Reshaping a nanobody against SdhE

The starting design was a nanobody modelled against SdhE, an FAD assembly factor from Gammaproteobacteria.

Target: MHSEPETRNSKLRQLRWRCRRGMLELDILLEGFLQHGYEALDGGQRADFERLLALPDQELLEYLLGTRTSTEGSLAHVIACIRNTSVF

Starting nanobody: QVQLVESGGGLVRPGGSLRLSCAASGSIGIILLMGWYRQAPGKQRELVARITLSGTIEYADSVKGRFTISRDNAKNAVYLQMNSLKPEDTAVYYCNAIILGNFVREYWGQGTQVTVSS

Here is the predicted structure of the unmutated complex.
């Protein structure tokens, strides 16, 4: 018996906790992305998303608002995915 | 579409005051950030002040203590109170907003001239 559904649900709960930053802008963008865009990422892109979640709130906000540009192409791709995910 | 409508620019003597206003209109989603940039002749556009949805404010060092940004979320508007104006504040001032609709997009107003001269 594989536990892939349980493992994925546990990961998503962990990610949801990490997406709740207590900053309204980030909470809107990250929770919306987790709900509507995260599942479409491949494994490498999901790892890059977790790297983004490890950033300080102000730096992450600047990337997601577009006022700071990442020079690392793989992070820039995930940032673009988040920015292009509708929360409505 | 979203439009940013600016007002409040003009000519004022050194030491004077002006208040800029900018309101967003149209099919507005969530305004994540609003602010003001300025561009003087021959110079690059620079940040003056910006305020996030949550109320975090950033000012350029050159305007701290003289300019105050505020935001009215019910009116989708941002204001810039400019006190103790100096000739070096002369520029076109642009309203800027970062708005989440279907996705995150940046919008600019057409600019309003502020001239500080004797």
């Amino acid at each position: 018996m594989h536990s892939e559904p349980e493992t994925r649900n546990s990961k998503l709960r962990q990610l949801r906790w990490r997406c709740r930053r207590g900053m309204l802008e980030l909470d809107i963008l990250l929770e919306g992305f987790l709900q509507h865009g995260y599942e479409a990422l491949d494994g490498g892109q999901r790892a890059d998303f977790e790297r983004l979640l490890a950033l300080p709130d102000q730096e992450l906000l600047e990337y997601l608002l577009g006022t700071r540009t990442s020079t690392e192409g793989s992070l820039a791709h995930v940032i673009a995915c988040i920015r292009n995910t509708s929360v409505f | 579409q979203v439009q940013l409508v600016e007002s409040g620019g003009g000519l004022v003597r050194p030491g004077g005051s002006l208040r800029l206003s900018c309101a967003a209109s149209g099919s507005i989603g969530i305004i994540l950030l609003m602010g003001w940039y300025r561009q003087a002749p021959g110079k690059q556009r620079e940040l003056v002040a910006r305020i996030t949805l949550s109320g975090t404010i950033e000012y350029a060092d050159s305007v701290k203590g003289r300019f105050t940004i505020s935001r009215d979320n019910a009116k989708n508007a941002v204001y810039l109170q400019m006190n103790s104006l100096k000739p070096e504040d002369t520029a076109v001032y642009y309203c800027n907003a970062i708005i989440l609709g279907n996705f995150v997009r940046e919008y600019w107003g057409q600019g309003t001239q502020v001239t500080v001269s004797s």

Numbering is sequential along each chain, not by antibody convention. Structures and outcomes alike were computed, so every effect on binding is a prediction.

In CDR1, I30 rested on the target's I28 and F88, and L32 on its E25, L29 and L65. CDR2 gathered around target E25, hydrogen bonding through T52, L53 and S54. In CDR3, I98 met target L65, L100 met target L29 and V87, and V104 paired backbones with target R83. This design was the first baseline, the best so far against which each candidate was compared.

The first candidate made four replacements: I to P at position 30, L to F at 32, F to S at 103 and V to I at 104. The baseline was predicted to bind far better. P30 lost target F88 and only grazed target I28. Although F32 and I104 reached additional residues, that apparently did not compensate.

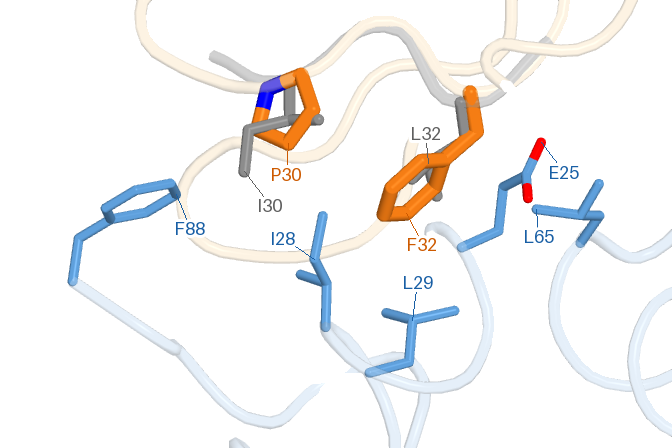
Replacements at positions 30 and 32 near target E25, I28, L29, L65 and F88, with old side chains gray, new ones orange and target residues blue. Each close-up shows one of several predicted models, with close polar atoms joined by dashes; a bond that most other predictions lack is treated as absent in the text.

A candidate with T to S at position 52 and F to G at 103 greatly underperformed the baseline in prediction. The original residues had touched target E25 and N84, respectively. No reliable pose emerged, so their new contacts were unknown.

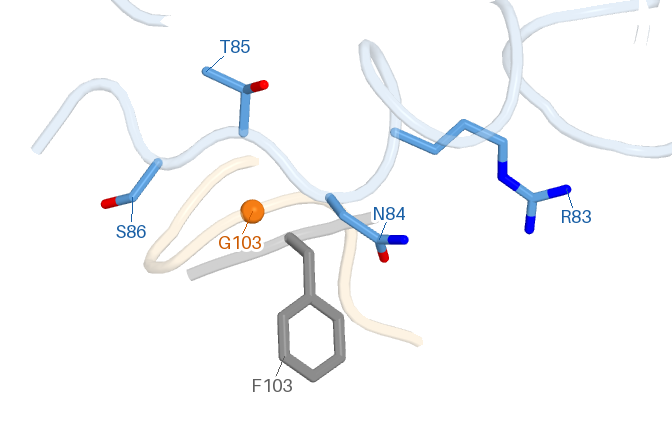
F to G at position 103, beside target R83 through S86.

Replacing T with L at position 52 enhanced predicted binding. Leucine gave up the hydrogen bond to target E25 but still packed against it, while binder L33 and R50 loosened from target L65 and T67. Perhaps covering the glutamate's nonpolar stem mattered more than that bond. This became the baseline.

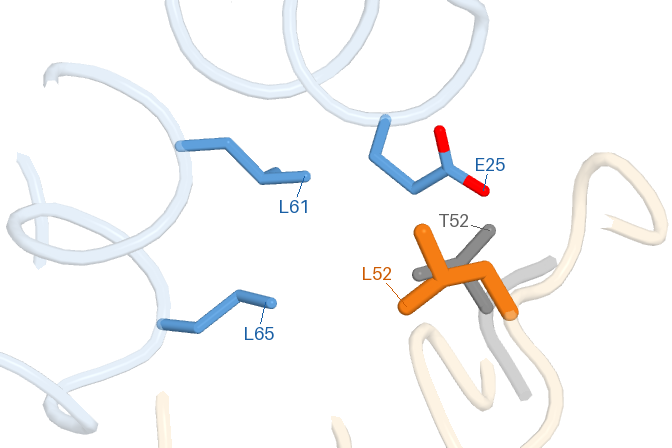
T to L at position 52, among target E25, L61 and L65.

With I to V at position 30, L to N at 32, N to S at 102 and V to L at 104, the baseline was expected to remain much stronger. The model could not place this candidate confidently. Polar asparagine may have poorly suited the hydrophobic spot against target L29 and L65, but no replacement was isolated.

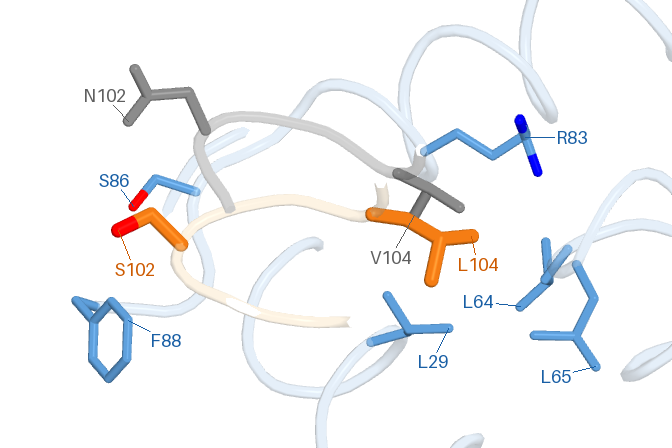
Replacements at positions 102 and 104, near target L29, L65, R83 and S86.

The candidate carrying S to G at position 54 and V to F at 104 fell far below the baseline in predicted binding. G54 kept only the backbone hydrogen bond to target E25. F104 spread onto target L29, L64 and L65, while binder L32 lost L65 and F103 lost target N84, suggesting that the ring crowded its neighbours.

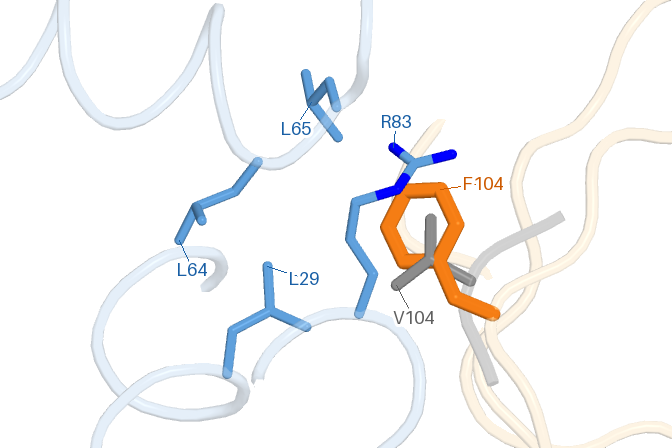
V to F at position 104, beside target L29, L64, L65 and R83.

Next came G to N at position 29, R to G at 50, L to F at 53 and V to L at 104. Predicted binding was severely impaired. N29 settled on target F88 and L104 kept valine's contacts, but G50 had no steady partner, F53 stopped packing against target E25, and binder I30 lost target I28. Blame could not be apportioned.

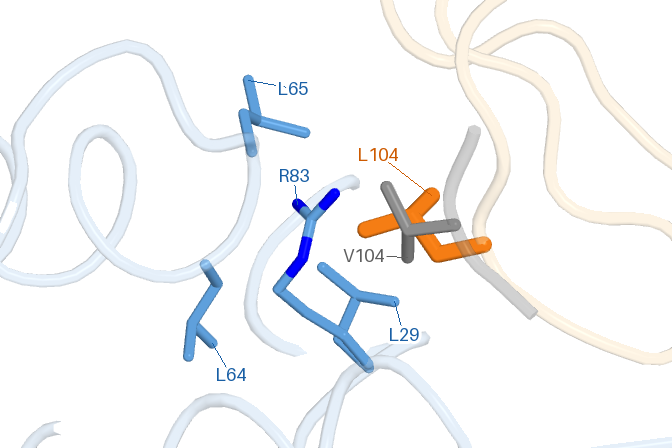
V to L at position 104, near target L29, L64, L65 and R83.

With I to M at position 30, the baseline was predicted to stay the better binder. Methionine kept target I28 but lost F88. Branched isoleucine probably bridged these hydrophobic residues better than a flexible chain did.

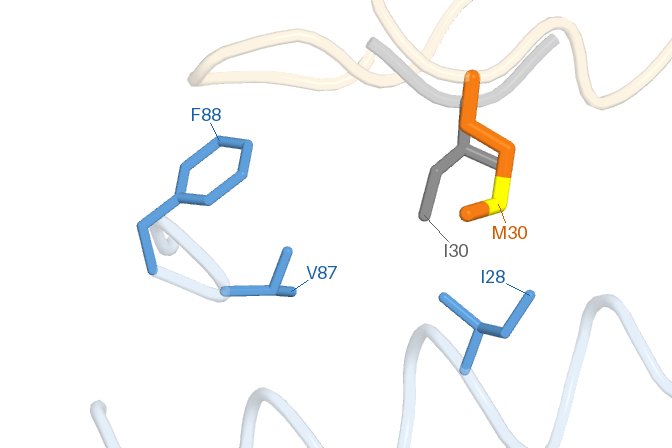
I to M at position 30, facing target I28, V87 and F88.

The candidate with G to S at position 29 and L to S at 52 was computed to bind far worse than the baseline. Its pose was uncertain. G29 had only brushed target F88, whereas L52 had lain against target E25, which small serine would presumably cover less well.

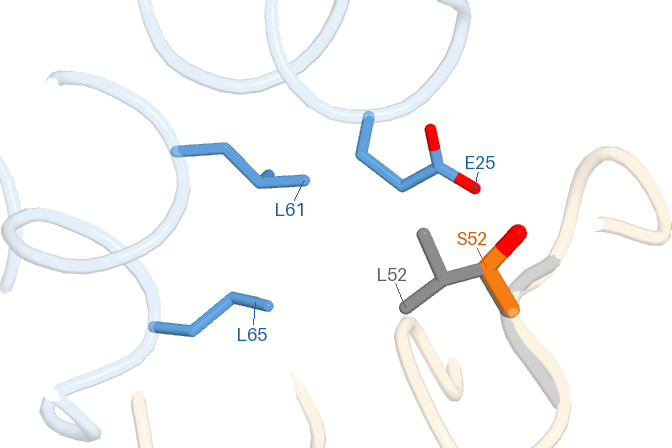
L to S at position 52, laid onto the baseline pose near target E25, L61 and L65.

Replacing S with L at position 54 sharply impaired predicted binding. Leucine touched target L24, but both the side-chain and backbone hydrogen bonds to target E25 disappeared. Its bulk may have disturbed the loop's fit around the glutamate.

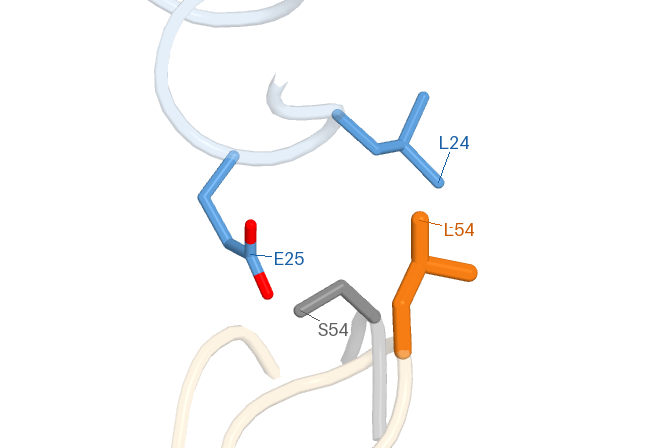
S to L at position 54, beside target L24 and E25.

Given I to D at position 28, L to S at 52, F to G at 103 and E to Q at 106, the baseline kept a wide predicted lead. Binder I28 and E106 had lacked steady contacts, making the residues facing target E25 and N84 likelier suspects. Without a dependable pose, this remained conjecture.

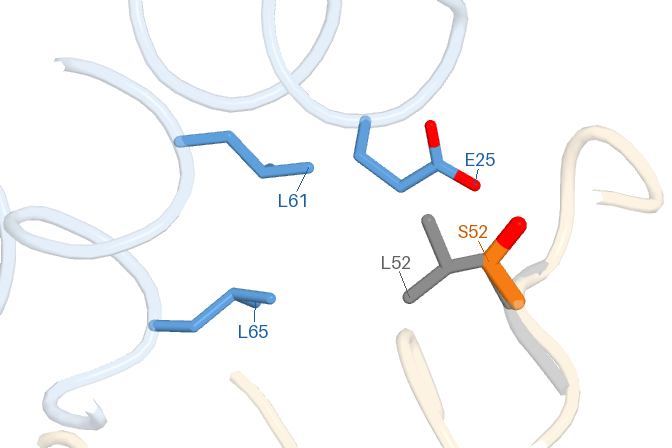
L to S at position 52, superimposed on the baseline pose beside target E25, L61 and L65.

A candidate pairing L to F at position 32 with V to I at 104 badly underperformed the baseline in prediction. Both kept their old partners, with F32 adding target I28 and I104 adding target L65. The contacts did not explain the decline.

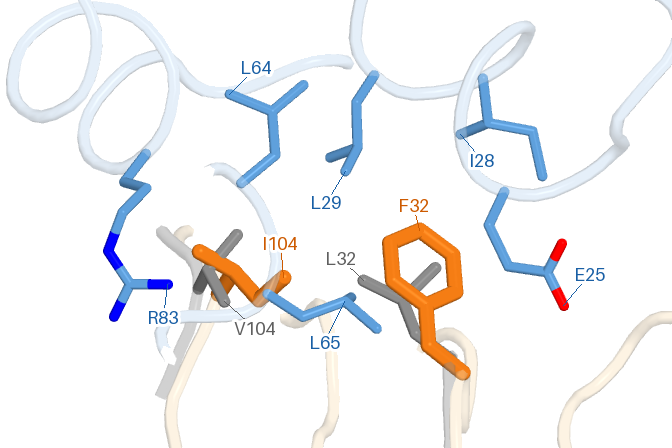
Replacements at positions 32 and 104, among target E25, I28, L29, L65 and R83.

Another combined G to I at position 29, L to M at 33, L to Y at 100 and V to D at 104. A large predicted impairment followed. The pose shifted: I29 met target F88 and Y100 reached target I28, but D104 lost target R83 altogether, despite their opposite charges. Binder I30, L53 and F103 also lost packing.

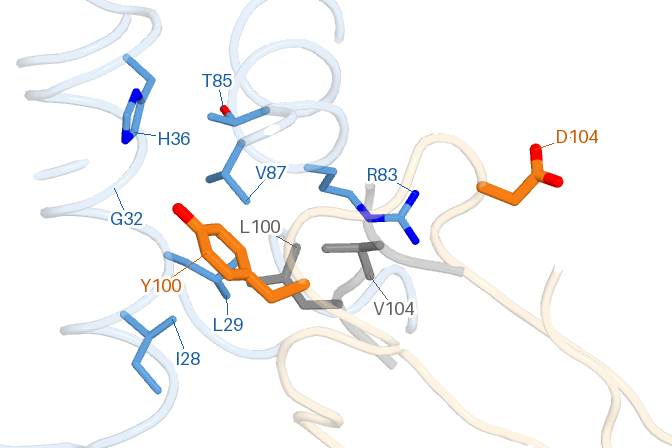
Replacements at positions 100 and 104, near target I28, L29, R83 and V87.

With V to W at position 104, the baseline was expected to be much the better binder. Tryptophan retained target R83, touched L65 and hydrogen bonded to the target's L64 backbone. These gains left the outcome unexplained, though the large ring may have fitted awkwardly.

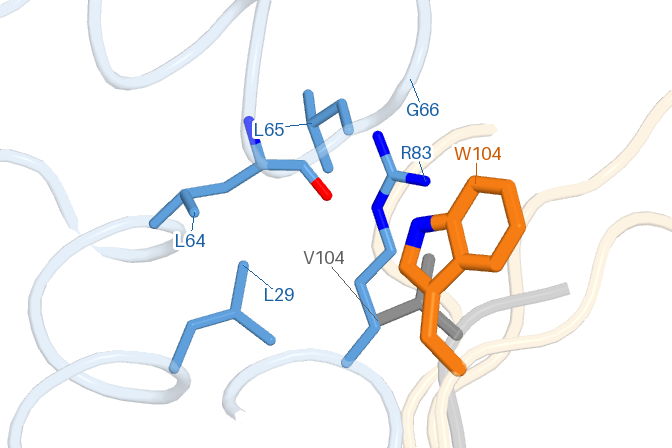
V to W at position 104, beside target L64, L65 and R83.

The candidate with S to R at position 54 trailed the baseline badly in prediction. Arginine kept the backbone bond and lay against target M23 and E25, but lost serine's side-chain bond. As with leucine, size may have been the problem, and opposite charge was no remedy.

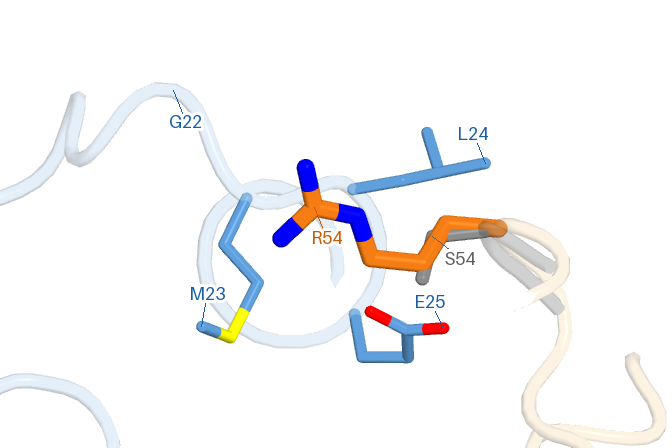
S to R at position 54, alongside target G22 through E25.

The nanobody was then changed from R to T at position 50, L to Y at 52, I to N at 98 and V to Q at 104. Predicted binding dropped steeply, with no trustworthy pose. Three aliphatic residues that had rested on target E25, L65 and R83 became more polar together, possibly weakening the packing.

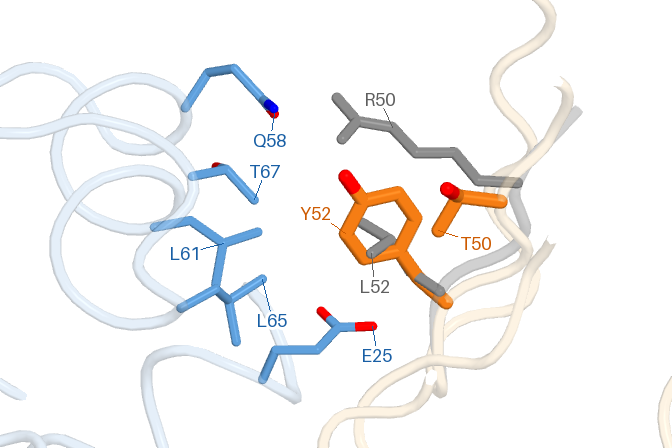
Replacements at positions 50 and 52, near target E25, Q58, L61, L65 and T67.

With V to R at position 104, the baseline stayed far ahead in prediction. Where valine had fitted against target R83, arginine yielded no convincing pose. Length may again have mattered, compounded by repulsion between positive charges.

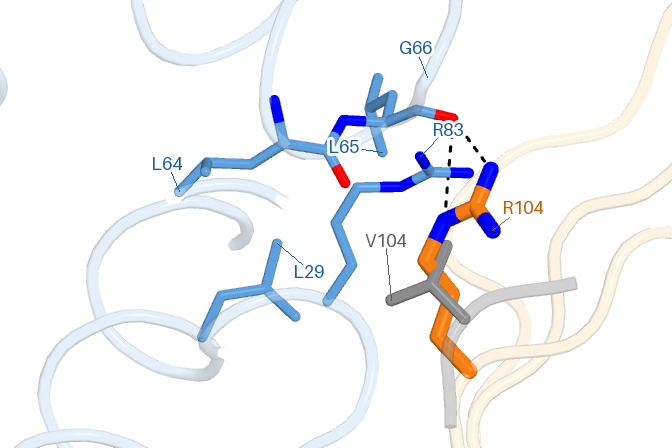
V to R at position 104, near target L29, L64, L65 and R83.

The candidate with I to D at position 28, L to Q at 33, T to Y at 56 and F to S at 103 was predicted to outbind the baseline. D28 stayed clear of the target, Q33 and Y56 skimmed target L65 and Q58, and S103 still met target N84. Binder V104 gained packing on L65 and another backbone bond to target R83. No single replacement could be credited, and all four entered the baseline.

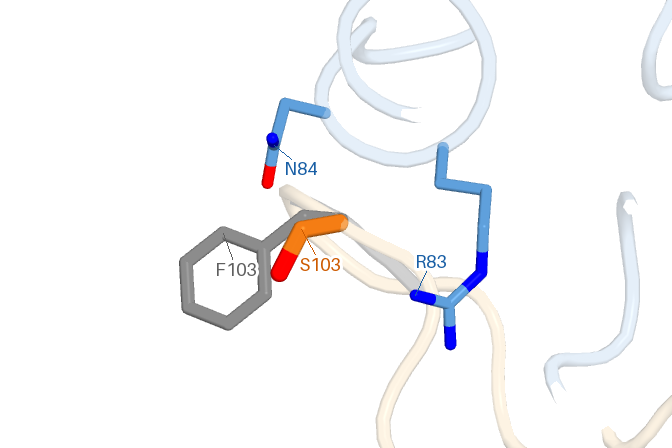
F to S at position 103, beside target R83 and N84.

Replacing S with G at position 54 and L with V at 100 enhanced predicted binding. G54 held target E25 by its backbone alone, and V100 retained target L29 and V87. Binder V104 lost its extra bond, but G101 and N102 gained backbone hydrogen bonds with target S86 and V87. Smaller valine may have let CDR3 settle closer, though neither replacement was tested alone. Both were kept.

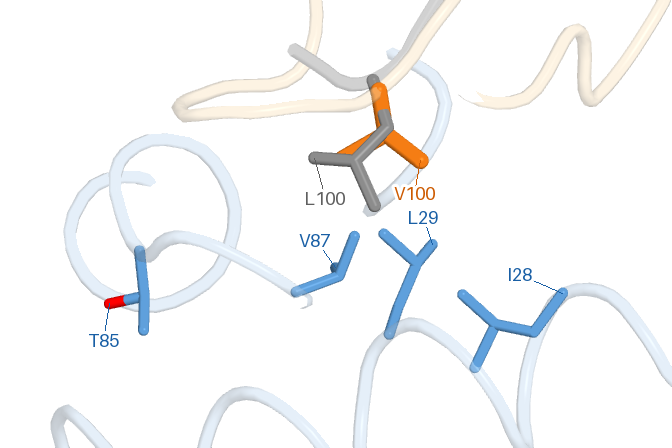
L to V at position 100, among target I28, L29, T85 and V87.

That candidate was the best overall, with a confidently modelled interface and far better predicted binding than the start. It carried D28, Q33, L52, G54, Y56, V100 and S103.

Final nanobody: QVQLVESGGGLVRPGGSLRLSCAASGSDGIILQMGWYRQAPGKQRELVARILLGGYIEYADSVKGRFTISRDNAKNAVYLQMNSLKPEDTAVYYCNAIIVGNSVREYWGQGTQVTVSS

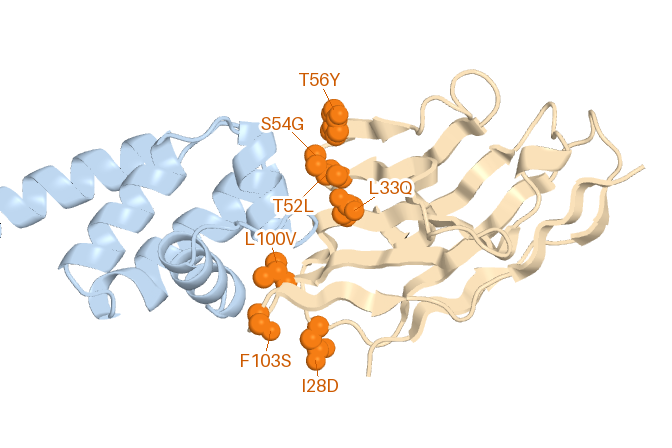
The final complex, with the target pale blue, the nanobody pale orange and side chains differing from the start as orange spheres.

For this target, the predictions favor aliphatic packing supported by backbone hydrogen bonds. Binder I30 should bridge target I28 and F88, with L32, I98 and V100 covering the hydrophobic surface of target L29, L65 and V87. Around target E25, they favor leucines at binder positions 52 and 53 and a small residue at 54 that preserves the backbone bond. Binder positions 101, 102 and 104 should hydrogen bond along the target's R83 to V87 stretch, while serine suffices at 103.

They argue against bulk at position 54, methionine or proline at 30, and replacing V104. Every candidate altering that valine fared far worse, although only tryptophan and arginine were tested alone. Extra contacts or a complementary charge did not by themselves improve predicted binding.